# Interface changes in a minibinder against a DinB family protein

The binder covered a largely helical surface of a DinB family protein from Actinomycetota, where nonpolar side chains lay among acidic residues and exposed backbone groups. All structures and binding effects described here were predicted by computation, and none was measured in the laboratory.

Target sequence: MTTSPSRAEPPQIAGEKTSLSGYLDFHRTTLELKCAGLTADQLRDRCVPPSRLSLLGIMRHLADTERLWVANRYAAMDLPPLFFSADNPDGDFEDLQTHDPSAVLTTWRETCELSRDIVSAAALDDLGARADGTSVTLRWILLRVLEEYARHNGHADLLRERLDGSTGV

Starting binder, 83 residues: GDDDDAANDRRMARLRQLYGRGYRPNDAEKVDGFERLIRRLIPMVPNPERAREAFARFRRAPRGSPEQAELFEELLEVMFFPR

Predicted starting complex, target first:
Amino acid sequence: MTTSPSRAEPPQIAGEKTSLSGYLDFHRTTLELKCAGLTADQLRDRCVPPSRLSLLGIMRHLADTERLWVANRYAAMDLPPLFFSADNPDGDFEDLQTHDPSAVLTTWRETCELSRDIVSAAALDDLGARADGTSVTLRWILLRVLEEYARHNGHADLLRERLDGSTGV
Amino acid sequence: GDDDDAANDRRMARLRQLYGRGYRPNDAEKVDGFERLIRRLIPMVPNPERAREAFARFRRAPRGSPEQAELFEELLEVMFFPR
């Protein structure tokens, strides 16, 4: 297992892009902390039945969320999905044995760094494209990604507590 | 087809806007940021070796020259429109 990251608080007084990026980084670090110090079996464990959620599945899903929204819909990179496909649309949550958890962590971290580099050069009023071709702002995209992280970190809190009793946000 | 060509033209125009805004040849920090982004992208694109070669040519050209501007266009095409 890698060492646990330090979690910086989002800036309380900053411009809008800095504030959104700070909250995204807070949630990225939160997810990493919720996954830290666990075995591969624990990361794959769907320990809140009947839910199919696992910590590993959440990390894979959020990596693909960042790739979809930031790299592809905003930055037009058209990179292939990481953990799902047209033939396996739930592959991020269902095929938990396909990838080693340390490789998933590395891929998720690399995906986050690409998002940071893209956003660093960008303006919030820039336009990206939805699947149907309609436009959305980068502001909307970052809020959408932040919503995904916040929701799934709430799930991760409960999963982690079930796995080893750890609590906290 | 003609619809695919139009979509590719719009995507290329958008890529130019996104990546050209970040590249300022007379600003060392903007050059460093752009090059960091390209290096991170290269292993992710369909043909990484072609992208790496195109990037090397772009970097060797005199900064701000018409030659470098042409190589910037070639780099985007190689990275995002593989042949």

In binder helix 1, Arg11 and Arg21 formed salt bridges with target Asp78 and Asp126, respectively, while Arg11 and Arg14 hydrogen-bonded to the target backbone. Binder Leu15, Leu18 and Tyr19 covered the target stretch from Tyr74 to Met77. In helix 2, Arg36 and Arg40 paired with target Asp117, and Leu37, Leu41 and Met44 supplied nonpolar packing. Phe80 of helix 4 rested against target Met77.

## L18F

The L18F change in helix 1 was computed to be neutral, and the starting design remained the current lead. Phenylalanine preserved the packing of Leu18 against target Tyr74 and Ala75 and also reached Ile118 and Ala121. However, binder Arg14 lost its hydrogen bond to the Tyr74 backbone, which may have offset the broader nonpolar contact.

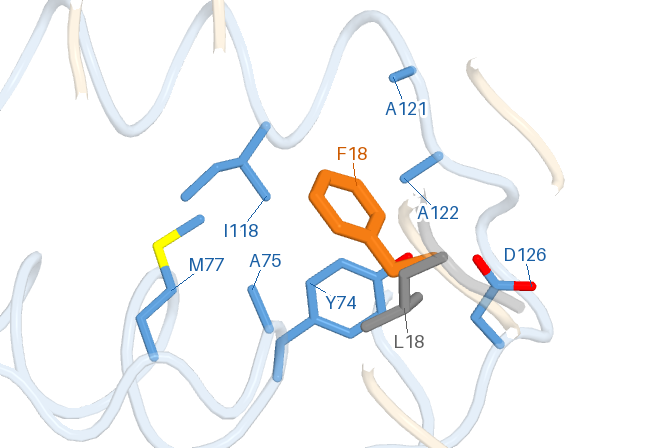
L18F near target Tyr74, Ala75, Ile118 and Ala121, with the old side chain gray, the new one orange and target residues blue. The close-ups each come from a single predicted structure, whose polar contacts are dashed; a bond that most other predictions lack is treated as absent in the text.

## A7V

Introducing A7V in helix 1 was expected to enhance affinity, and the mutant became the current lead. Neither alanine nor valine made a persistent target contact, but binder Arg14 gained a hydrogen bond to the backbone of target Leu127. The benefit may therefore have been indirect.

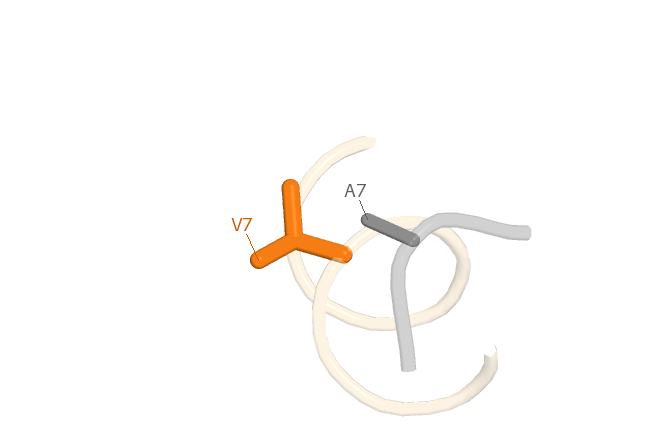
A7V, with no target residue near enough to be shown.

## Y19R, R21K, F72L and F80Y

Together, Y19R, R21K, F72L and F80Y were computed to be strongly unfavorable and were not retained. In the current lead, Tyr19 and Phe80 lay against target Met77, Arg21 paired with target Asp126, and Phe72 in helix 4 had no lasting target contact. The mutant could not be placed reliably on the target. More polar groups around Met77 may have contributed, but no single change could be blamed.

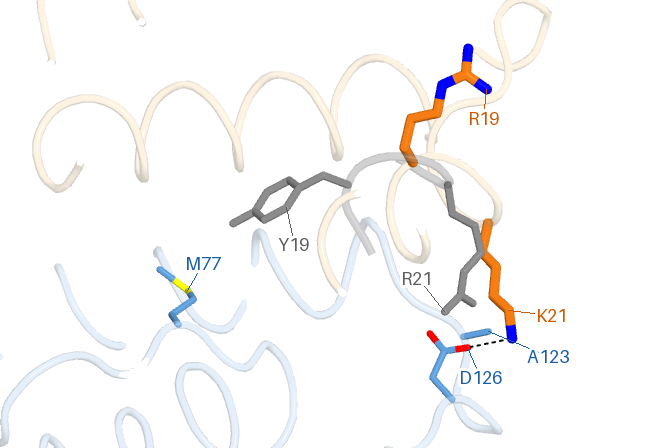
R21K and Y19R with target Met77, Ala123 and Asp126.

## R21K

On its own, R21K was expected to reduce affinity and was discarded. Arg21 in helix 1 had formed a salt bridge with target Asp126, whereas lysine held no stable contact. Lysine preserves the positive charge, so its shorter reach or lack of a guanidinium group probably mattered in this pose.

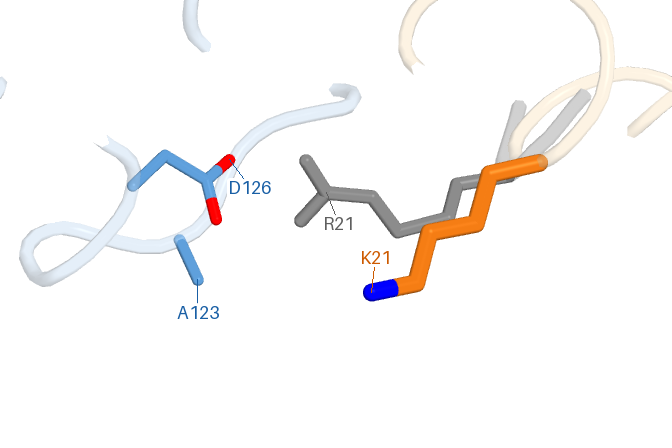
R21K beside target Ala123 and Asp126.

## G20N, G22A, K30M and N47D

The mutant carrying G20N, G22A, K30M and N47D was computed to be favorable, and all four changes were carried forward. Only Met30 in helix 2 engaged the target, lying against Ala121 where lysine had made no steady contact. Positions 20 and 22 in helix 1 and loop position 47 had no regular target partner before or after.

The binder also shifted on the target. Its Val7, Arg11 and Arg14 gained packing against target Asp78, Met77 and Tyr74, respectively. Arg11 lost its hydrogen bond to the Ala76 backbone and its packing with Asp78, and binder Leu15 left Ala76. Both the methionine contact and the replacement of flexible helical glycines could have helped, but their effects were not separated.

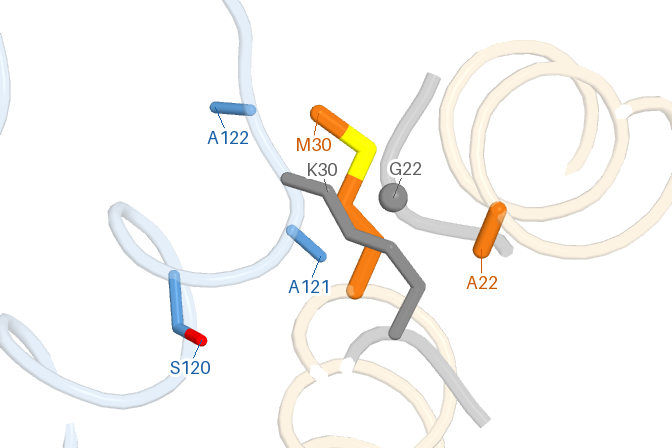
K30M and G22A near target Ser120, Ala121 and Ala122, with the old binder superimposed on the new pose.

## R14W, Q17R, M30Y and R36Y

Combining R14W, Q17R, M30Y and R36Y was expected to reduce affinity sharply, so the current lead stood. Trp14 kept the packing against target Tyr74 and Ala75 and added Ile118, but lacked the hydrogen bonds of Arg14 to the Tyr74 and Leu127 backbones. Tyr36 lost the salt bridge and packing that Arg36 had made with target Asp117. Binder position 17 stayed peripheral, and Tyr30 still met target Ala121.

Elsewhere, packing was both gained and lost. The result suggested that aromatic bulk could not replace the polar contacts of the two arginines, although neither was tested alone.

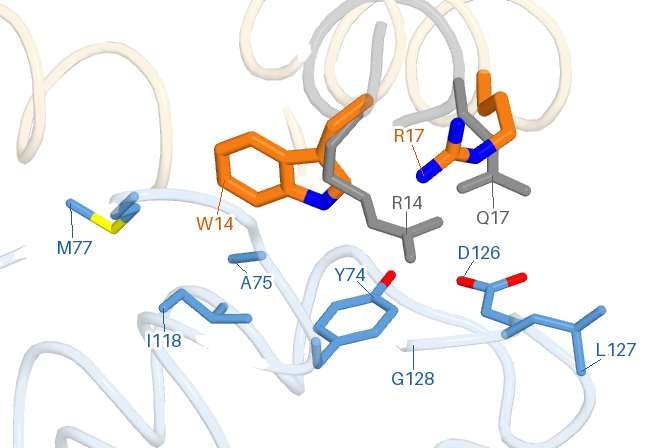
R14W and Q17R with target Tyr74, Ala75, Ile118, Asp126 and Leu127.

## P25E

P25E was computed to be favorable and was adopted into the current lead. Neither residue at this helix 1 position made sustained contact with the target, so the contacts did not explain the gain. One possibility was that removing proline, which lacks a backbone amide hydrogen, steadied the helix.

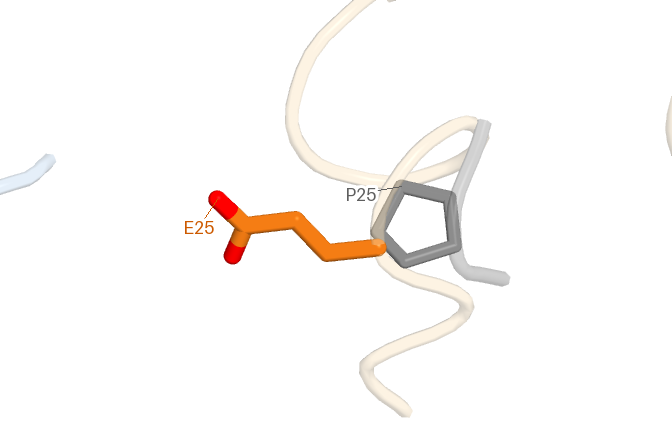
P25E, with no target residue within drawing range.

## L41T

The L41T mutant was expected to leave affinity essentially unchanged and was not kept. Leu41 in helix 2 had packed against target Met77, which the smaller, more polar threonine only grazed. That contact thus appeared to contribute little when the rest of the interface was intact.

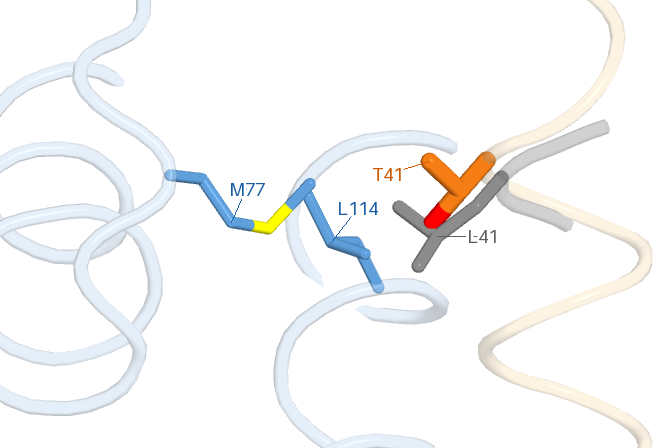
L41T near target Met77 and Leu114.

## R21K in the updated background

Applied to the current lead, R21K was this time computed to be neutral, and arginine was retained. The salt bridge to target Asp126 was again lost. Here, however, both arginine and lysine packed against target Ala123, and binder Met30 gained contact with target Ala122. This packing may have cushioned the loss, since the earlier lysine had been left without a partner.

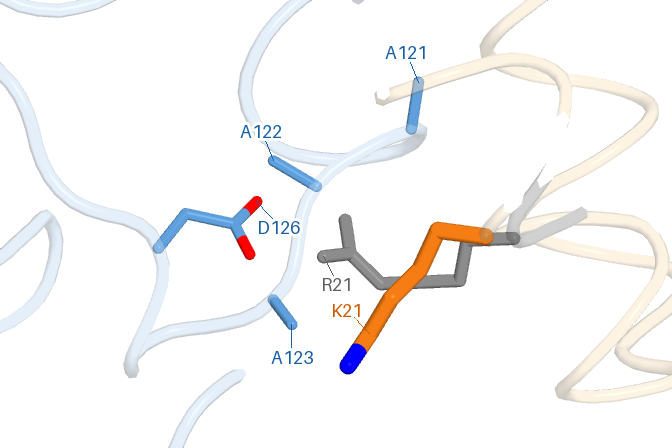
R21K with target Ala121, Ala122, Ala123 and Asp126.

## L18I

The L18I change was expected to reduce affinity and was rejected. Leu18 now lay against target Ala121 and Ala122, and isoleucine kept only Ala121, although binder Met30 gained contact with target Ala123. Because the two side chains are isomers, shape was the likely cause: branching next to the backbone may have fitted this alanine-rich surface less well.

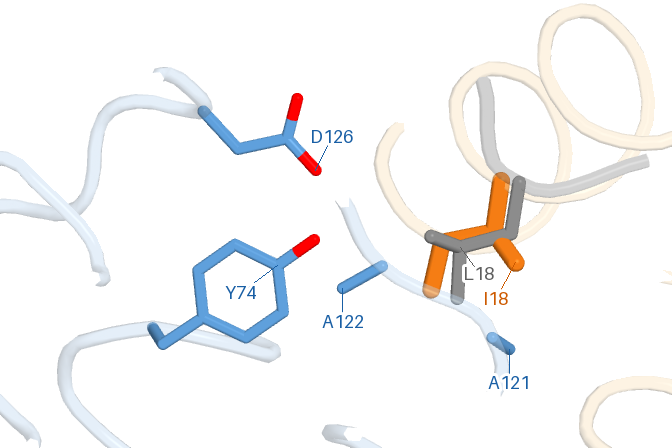
L18I beside target Tyr74, Ala121, Ala122 and Asp126.

## R21E, M30R, L37S and L41Q

The set of R21E, M30R, L37S and L41Q was computed to be highly unfavorable and was dropped. No dependable bound arrangement emerged. In the current lead, Arg21 paired with target Asp126, Met30 skimmed the region around target Ala121, Leu37 covered target Asp117 and Ile118, and Leu41 met target Met77. Glutamate could have repelled Asp126 while the other changes stripped nonpolar surface from helix 2, but their individual roles remained unknown.

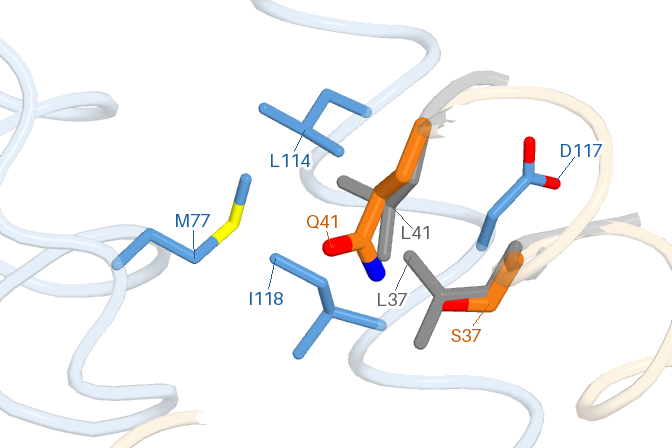
L37S and L41Q near target Met77, Leu114, Asp117 and Ile118, with the mutant overlaid on the earlier design's pose.

## R10M

R10M in helix 1 was expected to have little effect on affinity, and the current lead was unchanged. Arg10 had only brushed target Ala76, whereas methionine settled against it. The small area offered by an alanine may have been too little to matter.

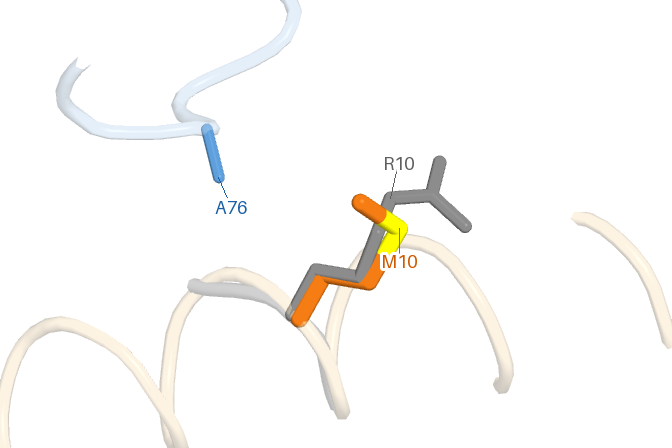
R10M next to target Ala76.

## F72L

As a single change, F72L was expected to enhance affinity, and this mutant became the current lead. Neither side chain at this helix 4 position consistently touched the target, leaving the gain unexplained by contacts. The result suggested that F72L had not driven the earlier loss alongside Y19R, R21K and F80Y, though the background had since changed.

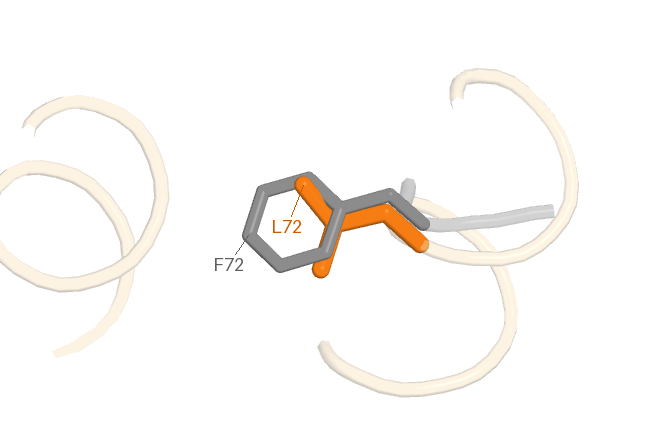
F72L, with no target residue close enough to appear.

## R11K

The R11K change was computed to be unfavorable, so arginine stayed. Arg11 in helix 1 had hydrogen-bonded to the backbone of target loop residues Met77 and Asp78. Lysine kept the bond and packing with Met77 but lost the bond to Asp78. The broad guanidinium group was probably better able to span neighboring backbone carbonyls than a single amino group.

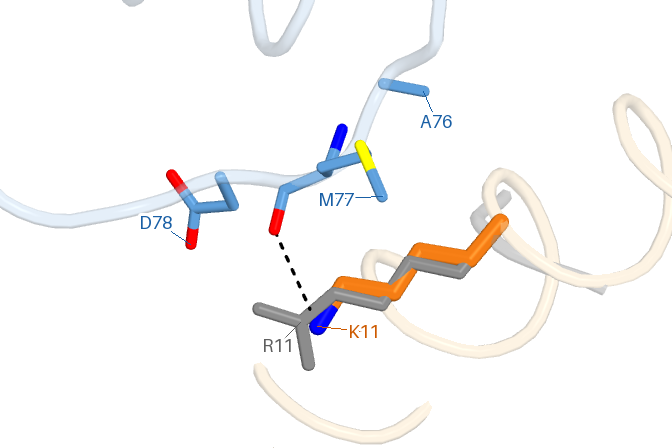
R11K with target Ala76, Met77 and Asp78.

## V7D

V7D was expected to reduce affinity and was not carried forward. Val7 had rested against target Asp78, and aspartate kept that contact while bringing two negative charges together. Binder Arg10 formed a new salt bridge with Asp78, but this apparently did not make up for the repulsion.

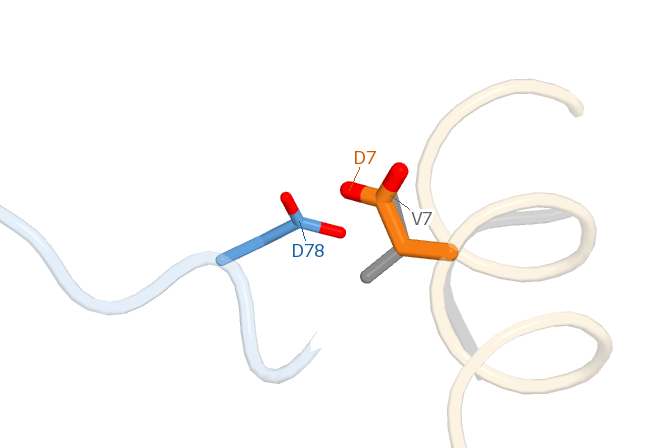
V7D beside target Asp78.

## Q17R, L18P, R21A and E29R

The mutant with Q17R, L18P, R21A and E29R was expected to reduce affinity greatly and was set aside. Its position on the target was too uncertain to assign contacts. In the current lead, Gln17 lightly touched target Asp126, Leu18 covered target Ala121 and Ala122, Arg21 engaged target Ala123 and Asp126, and the Glu29 backbone hydrogen-bonded to target Ser120. Proline may have distorted helix 1, and alanine could not form the salt bridge, but the cause was not isolated.

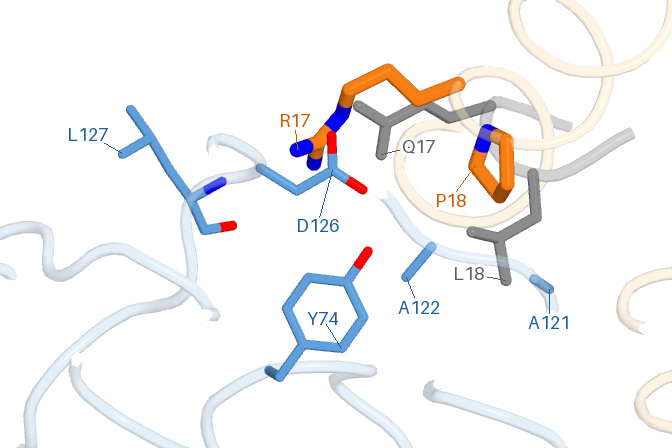
L18P and Q17R with target Tyr74, Ala121, Ala122, Asp126 and Leu127.

## Final design and interface preferences

The best design carried A7V, G20N, G22A, P25E, K30M, N47D and F72L. It was computed to be far more favorable than the starting binder, and its interface was predicted with confidence.

Final sequence: GDDDDAVNDRRMARLRQLYNRAYRENDAEMVDGFERLIRRLIPMVPDPERAREAFARFRRAPRGSPEQAELLEELLEVMFFPR

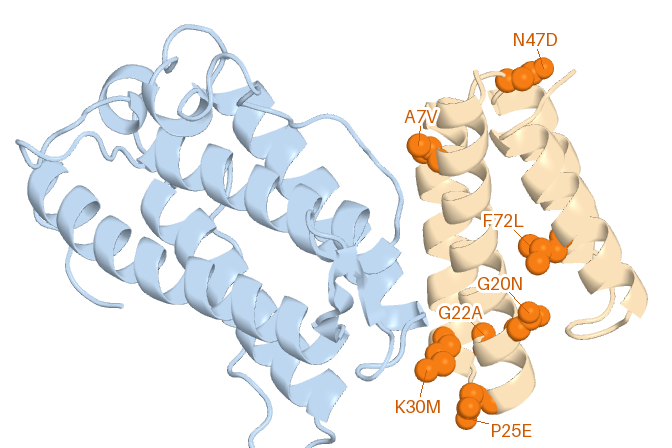
The final complex, with the target pale blue, the binder pale orange and side chains that differ from the start as orange spheres.

The predictions favored arginines facing the target's backbone and acidic groups. Binder Arg11 bonded to the backbone of target Met77 and Asp78, and Arg14 to that of Tyr74 and Leu127. Binder Arg21 paired with target Asp126, while Arg36 and Arg40 shared target Asp117. Single changes supported arginine over lysine at position 11 and, in one of two backgrounds, at position 21.

Alongside these, the favored binder placed nonpolar side chains on the target: Val7 on Asp78, Leu18 on Ala121 and Ala122, Met30 on Ala121, Leu37 on Asp117 and Ile118, Leu41 on Met77, and Met44 on Leu79. Position 41 tolerated threonine, and position 18 tolerated phenylalanine in the starting design. Away from the interface, Glu25 and Leu72 were preferred.

The predictions disfavored aspartate at position 7, beside target Asp78, and isoleucine at position 18. The largest predicted losses came from combined changes, each of which removed at least one interface arginine while also altering nonpolar packing residues.